# A minibinder on the surface of L-dopachrome isomerase

The binder covered a patch of L-dopachrome isomerase from Chlamydomonadales where loops and helical segments meet both ends of the target chain. This surface mixes aromatic and aliphatic side chains with lysines, small polar residues and exposed backbone.

Target sequence: MPTLNIITNVPGDRVTSSDVLKALSKAVSKSVGKPEQWVMCSLTTDKPMIYGGSEEPCAFGYLMSIGSIGGDKNKAISAAICEVLSSQLGVPAARVYIEFSDAKASDVGWNGSTFA

Starting minibinder, 86 residues: ELQQLSADMSFEENIAAMEEIVEYARDMYYEDVEEERGGPPTPEEIRAYLNVDYKMYREWFRQNFPDDLDRFDAAFAALLAELVAR

Computed backbone of the complex, before any changes:
Amino acid sequence: MPTLNIITNVPGDRVTSSDVLKALSKAVSKSVGKPEQWVMCSLTTDKPMIYGGSEEPCAFGYLMSIGSIGGDKNKAISAAICEVLSSQLGVPAARVYIEFSDAKASDVGWNGSTFA
Amino acid sequence: ELQQLSADMSFEENIAAMEEIVEYARDMYYEDVEEERGGPPTPEEIRAYLNVDYKMYREWFRQNFPDDLDRFDAAFAALLAELVAR
């Protein structure tokens, strides 16, 4: 049930998306504390983006989870995700925003129903 | 490091792997709540949190071990009772 969506202006021809996705999946699983079997990740490269008036590499992440996030834990999760984005995409942590969404089970659809 | 479930493992091996994963998830949730609120989650909160895991694992076992769903339900109920009472 954790799902991470990443968009970035890093050109897609500079990355192996499969390797990045695998690293993000492991980072989310470990930092959130959920089995990797339930982790979903998506990556969109080549997105026109500007941050602070600069088109240098940047990224936006959105992480939804049913529990297991919030407070000081989000600091560790952000650090884990930023490590992957820095090491594999060359995006500095200072140019990453991550939005966290702690969802109710009733608000997450899965398998034709919800988790409620 | 937790063992993932696999169709190549027996029913019993998959139950054991699931039990470790769910126990870890319960313990992490319990610690998160204690840190946030200064006290433990209620039994009802633990049940609601782990109901998500129940639904996902039941579907996995339905697909991979369809003849053993009654055994799965019994195993999960026993695990949940233990984790709530801990």

All structures and outcomes described here are predictions from a structural model and have not been verified by experiment. Each round altered the running best, and its substitutions were carried forward only if predicted binding improved.

## The N-terminal loop and helix 1

The first round made Leu5→Gln in the binder's N-terminal loop, where leucine formed a backbone hydrogen bond with target Gln37. Predicted affinity held steady. Glutamine kept that bond, which needs no particular side chain, and also rested against Gln37 without evident benefit.

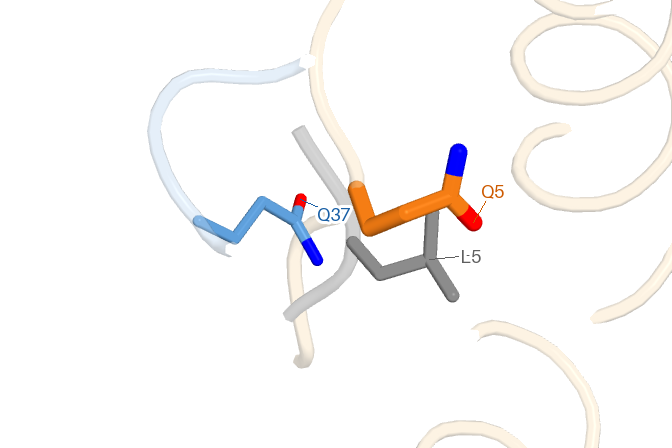
Leu5→Gln beside target Gln37, with the old side chain gray, the new one orange and target residues blue. These views use one predicted model apiece and draw its polar contacts as dashes; the text follows the consensus of the predictions, so the two can differ.

Ile21→Leu changed a helix 1 residue lying against target Pro35. Modelled binding was flat against the running best. Leucine covered the same proline, suggesting that either aliphatic shape served, although binder Lys55 lost its hydrogen bond to the backbone of target Thr114.

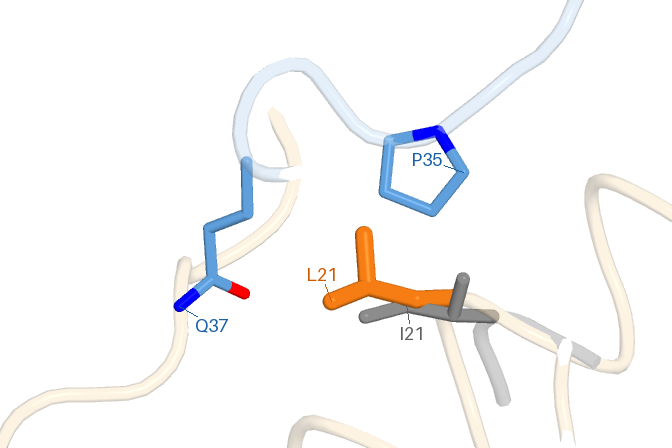
Ile21→Leu with target Pro35 and Gln37.

Met28→Glu replaced a helix 1 methionine that only grazed target Lys73. The substitution seemed to favor complex formation in the model, and this variant became the running best. Glu28 formed a salt bridge with Lys73, while binder Asp53 lost its bridge to target Lys34. A long polar side chain probably suited the lysine's surroundings better than a hydrophobic one.

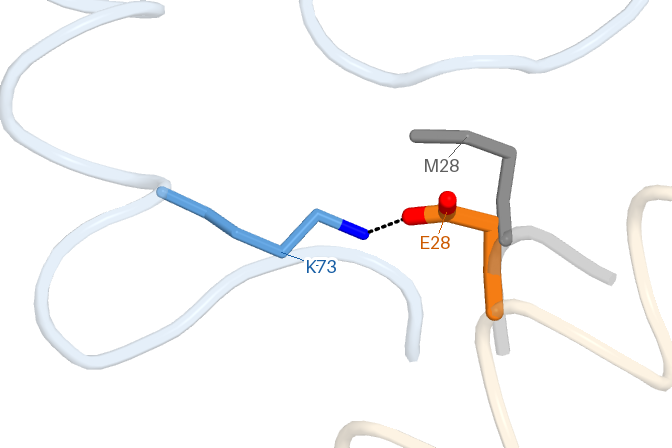
Met28→Glu with target Lys73.

Back in the loop, Gln4→Tyr altered a residue in faint contact with target Glu36 and Gln37. Computed affinity stayed about level. Tyrosine leaned on both and hydrogen-bonded to Glu36, but such contacts may only repay the cost of displacing water.

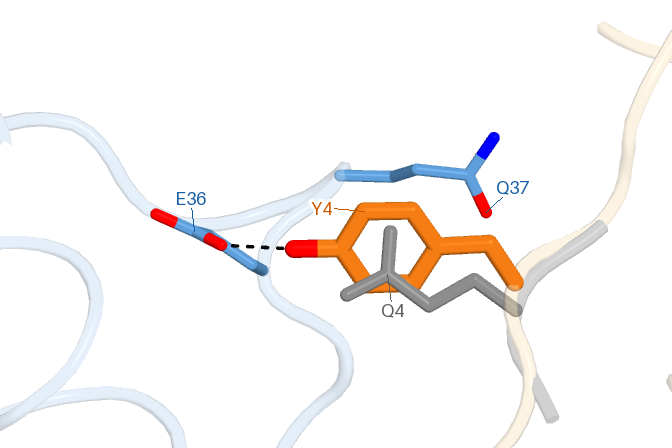
Gln4→Tyr with target Glu36 and Gln37.

Ala25→Phe and Glu28→Ser came together on helix 1, where alanine had brushed target Lys34 and glutamate had paired with target Lys73. Predicted binding went down. Phe25 pressed against target Gly33, Lys34 and Pro35, while Ser28 found no lasting partner. Binder Leu5 and Tyr49 lost their hydrogen bonds to the target. The bulky ring may have shifted the binder, but its effect could not be separated from the serine's.

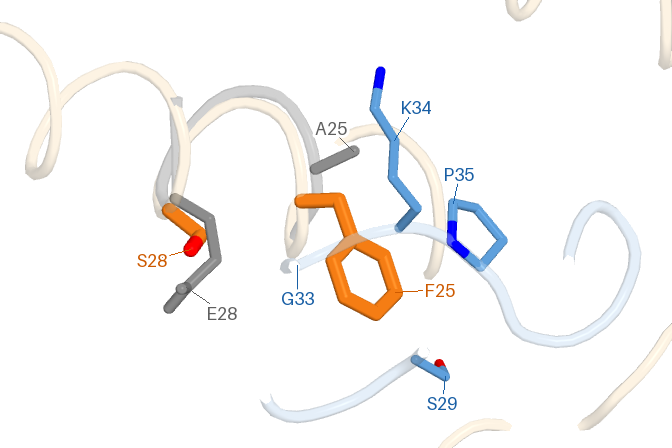
Ala25→Phe and Glu28→Ser with target Ser29, Gly33, Lys34 and Pro35, the old binder overlaid on the new pose.

## Both helices and the target's lysines

Tyr49→Asp replaced a helix 2 tyrosine that hydrogen-bonded to target Lys34 and Ser68. The substitution was predicted to disfavor complex formation strongly. The binder could no longer be placed reliably, so no new contacts could be read. Aspartate can attract a lysine, but was probably too short to stand in for tyrosine.

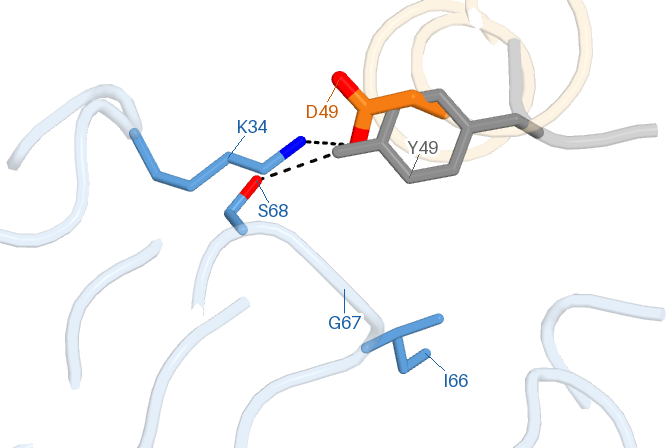
Tyr49→Asp with target Lys34, Ile66, Gly67 and Ser68.

One turn along, Val52→Arg changed a residue nestled among target Met1, Ile66 and Phe115. Predicted affinity declined sharply, and the binder's position was again uncertain. This hydrophobic pocket probably could not accommodate a long, charged side chain.

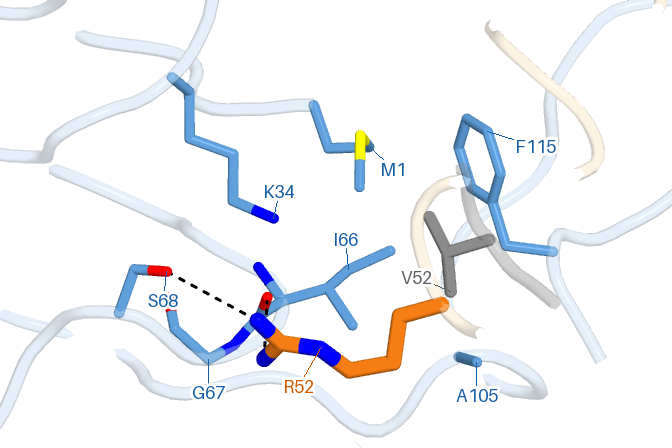
Val52→Arg with target Met1, Ile66, Phe115 and their neighbors.

Glu28→Thr and Asp32→Glu altered both helix 1 residues that formed salt bridges with target Lys73. Modelled binding fell below the running best. Glu32 kept its bridge, whereas Thr28 scarcely reached the lysine. Threonine's short reach and poor fit in helices could explain the decline, as could the extra length at position 32.

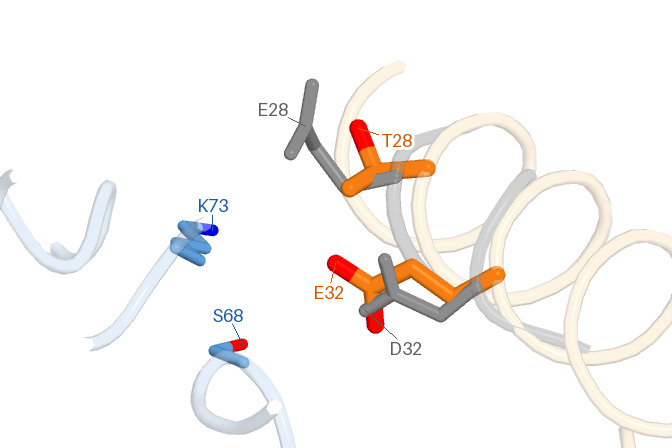
Glu28→Thr and Asp32→Glu with target Ser68 and Lys73.

Tyr49→Phe removed just the hydroxyl from the side chain bonded to target Lys34 and Ser68. In the model, this seemed to disfavor complex formation. The remaining ring only skimmed target Lys34, Ile66, Gly67 and Ser68, suggesting that the hydroxyl's bonds were what secured it.

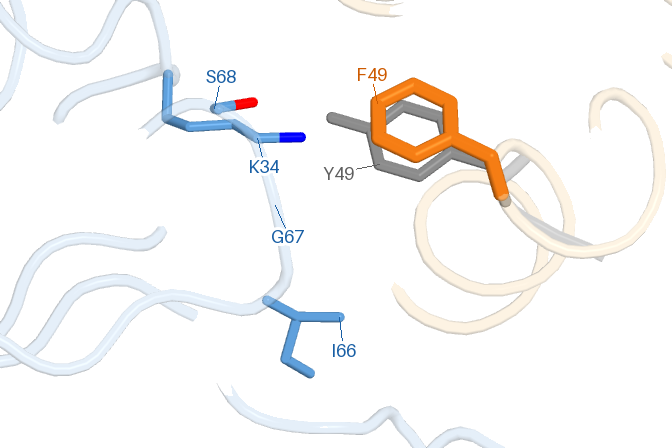
Tyr49→Phe with target Lys34, Ile66, Gly67 and Ser68.

Asp32→His and Tyr49→Glu replaced, respectively, a partner of target Lys73 and the residue linking target Lys34 and Ser68. Computed affinity dropped steeply, and no dependable arrangement of the complex emerged. Disturbing two polar anchors at once was the likely cause, though their shares could not be separated.

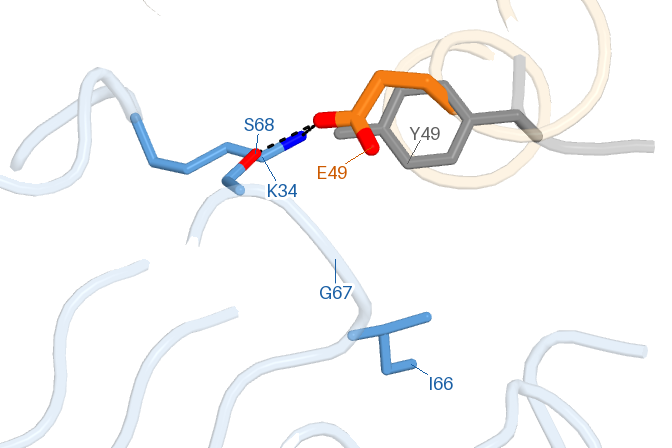
Tyr49→Glu with target Lys34, Ile66, Gly67 and Ser68.

Tyr24→Ile changed a helix 1 residue in marginal contact with target Gly33. Predicted binding was essentially unchanged. Isoleucine made no persistent contact, consistent with a peripheral position. Binder Glu28 also lost its bridge to target Lys73, hinting that this charge pair was dispensable.

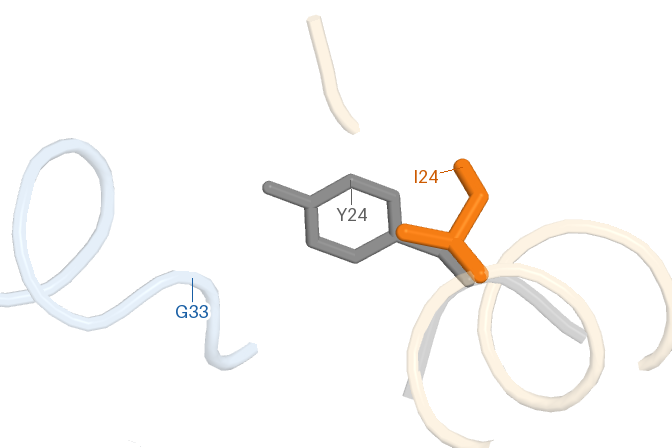
Tyr24→Ile with target Gly33.

## The target's tryptophans and the polar contacts around them

Glu28→Gln and Glu59→Asp changed a salt-bridge partner of target Lys73 and a helix 2 residue lying on target Trp110. The pair was predicted to favor complex formation, and both were carried forward. Gln28 lightly touched target Val32, Gly33, Ser68 and Lys73, Asp59 stayed on Trp110, and binder Leu2 settled against target Lys34. These contacts did not clearly explain the gain, and neither substitution could be credited alone.

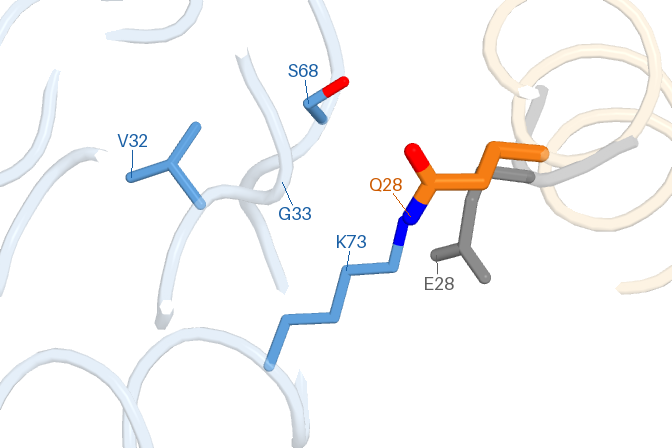
Glu28→Gln with target Val32, Gly33, Ser68 and Lys73.

Tyr57→Ala removed a helix 2 ring that leaned on target Trp38. Predicted affinity improved, making this the running best. Alanine still touched Trp38, binder Asp53 regained its bridge to target Lys34, and binder Gln4 met target Pro35 and hydrogen-bonded to the backbone of Glu36. The smaller side chain probably let the surrounding interface seat more closely.

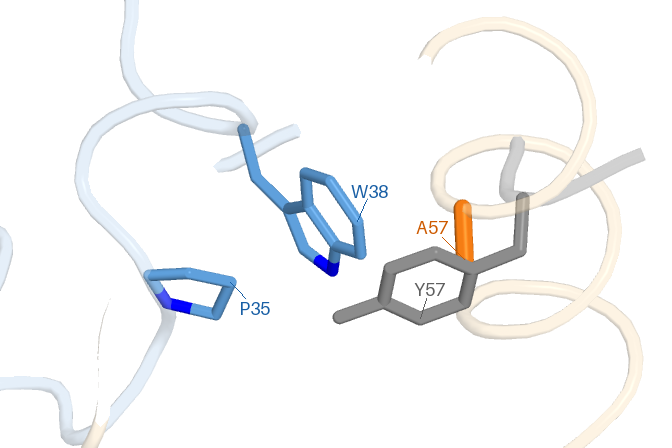
Tyr57→Ala with target Pro35 and Trp38.

Asp53→Ala removed the helix 2 carboxylate that bridged to target Lys34 and hydrogen-bonded to target Trp38. Modelled binding fell far below the running best. Ala53 and binder Ile21 contacted Trp38, but binder Ala57 no longer did, and binder Tyr49 lost its bond to Lys34. Nonpolar contact apparently could not replace a group that held two target side chains at once.

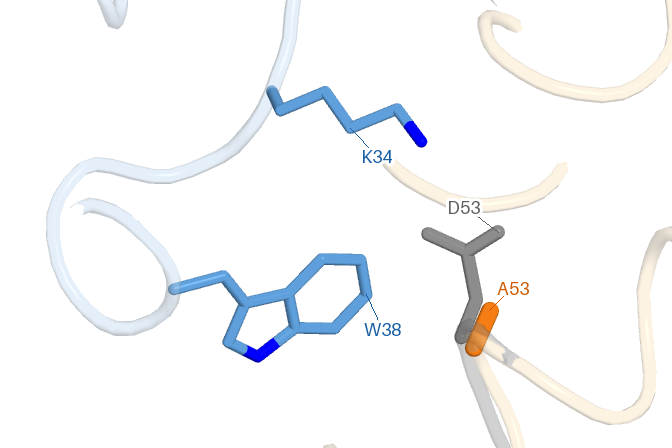
Asp53→Ala with target Lys34 and Trp38.

Asp32→Trp replaced the binder's remaining salt-bridge partner for target Lys73. This seemed to disfavor the modelled complex greatly. Tryptophan lay against target Gly70 and Gly71 instead, binder Met56 gained contact with target Met1, and binder Gln4 left target Pro35. The lost charge pair probably mattered, perhaps along with the added bulk.

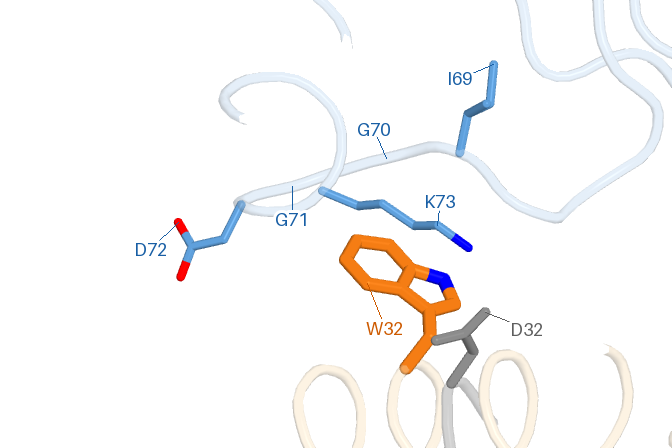
Asp32→Trp with the target stretch from Ile69 to Lys73.

Tyr49→Trp enlarged the ring whose hydroxyl bonded to target Lys34 and Ser68. Computed affinity declined severely. Tryptophan found no stable contact. Although binder Gln28 now rested on target Lys73, binder Asp32 lost its salt bridge, Asp53 its bond to target Trp38, and Gln4 its contact with target Pro35. As with the other replacements here, the site appeared to need tyrosine's particular reach and hydroxyl.

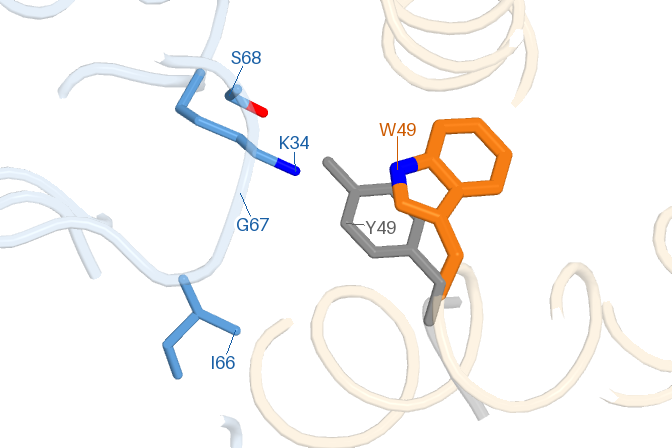
Tyr49→Trp with target Lys34, Ile66, Gly67 and Ser68.

Met56→Phe altered a helix 2 residue tucked among target Trp38, Trp110 and Phe115. Predicted binding went down. Phenylalanine kept those neighbors and added target Met1. Around Trp38, binder Ile21 gained contact, Ala57 lost it, and Asp53 traded its hydrogen bond for simple packing. Flexible methionine probably fitted this aromatic cluster with less disturbance than a rigid ring.

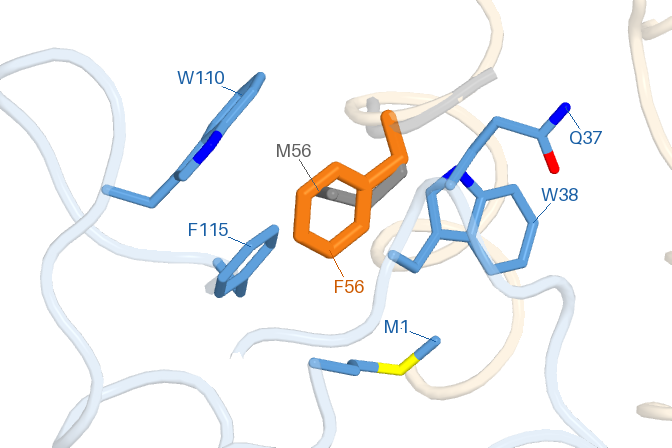
Met56→Phe with target Met1, Gln37, Trp38, Trp110 and Phe115.

Asp59→Asn neutralized the binder residue resting on target Trp110. The substitution was predicted to favor complex formation and joined the running best. Asparagine made the same contact, so packing did not explain the gain. A neutral amide may simply cost less than a carboxylate to shield from water beside an aromatic ring.

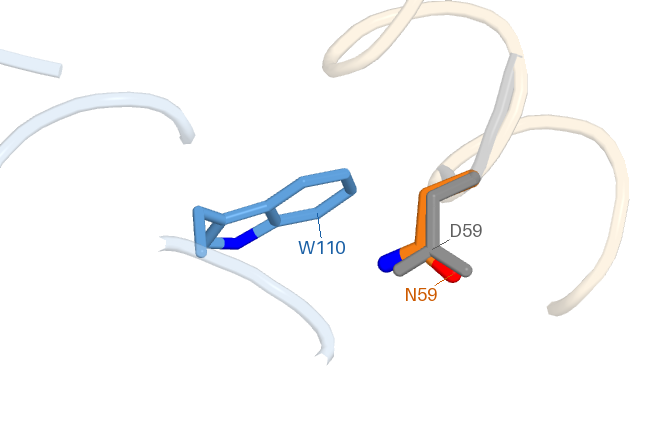
Asp59→Asn with target Trp110.

Gln3→His and Asp53→Thr changed a loop residue that grazed target Pro35 and the aspartate bonded to target Lys34 and Trp38. Predicted affinity declined. His3 remained marginal, while Thr53 touched Trp38 without either polar bond. Binder Ile21 gained contact with Trp38 as Leu5 lost it, and binder Gln4 and Tyr49 lost hydrogen bonds to target Ser29 and Lys34, respectively. The earlier alanine variant pointed to position 53 as the likelier cause, though His3 was never tested alone.

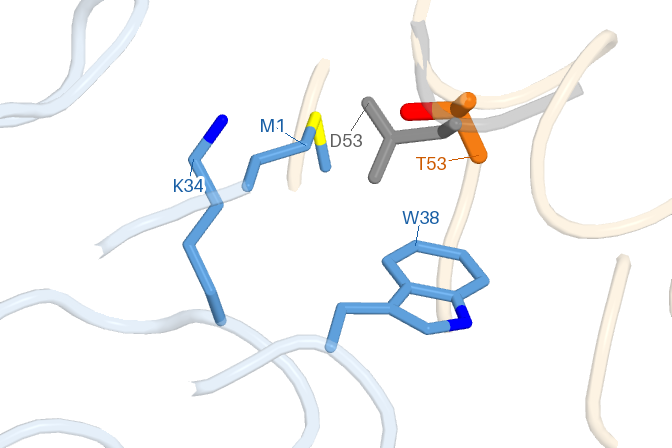
Asp53→Thr with target Met1, Lys34 and Trp38.

## The whole interface

The best design overall carried Met28→Gln, Tyr57→Ala and Glu59→Asn. Its predicted binding was far better than the starting design's, and its interface was modelled with confidence.

Final sequence: ELQQLSADMSFEENIAAMEEIVEYARDQYYEDVEEERGGPPTPEEIRAYLNVDYKMARNWFRQNFPDDLDRFDAAFAALLAELVAR

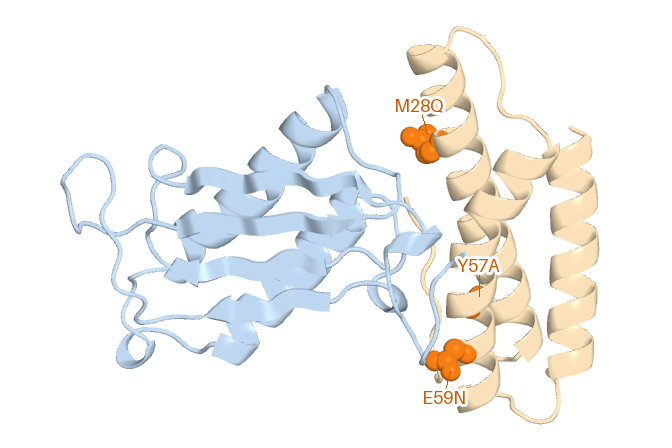
The final complex, with the target pale blue, the binder pale orange and side chains that differ from the start as orange spheres.

The predictions favored a binder anchored mainly through helix 2. Its polar anchors were Tyr49, reaching target Lys34 and Ser68, and Asp53, engaging target Lys34 and Trp38, supported from helix 1 by Asp32 opposite target Lys73. Its hydrophobic contacts came from compact Val52 against target Ile66 and Phe115, and flexible Met56 among the target's aromatic rings. Binder Lys55 bonded to the target's C-terminal backbone but was never varied.

Around these anchors, the predictions preferred a small side chain at binder position 57 and a neutral amide at 59, and were consistent with a long polar residue at 28. They were indifferent to the substitutions tried at 4, 5, 21 and 24. They argued against replacing Tyr49, removing the carboxylate at 32 or 53, burying a long charged side chain at 52, or putting a rigid ring at 56.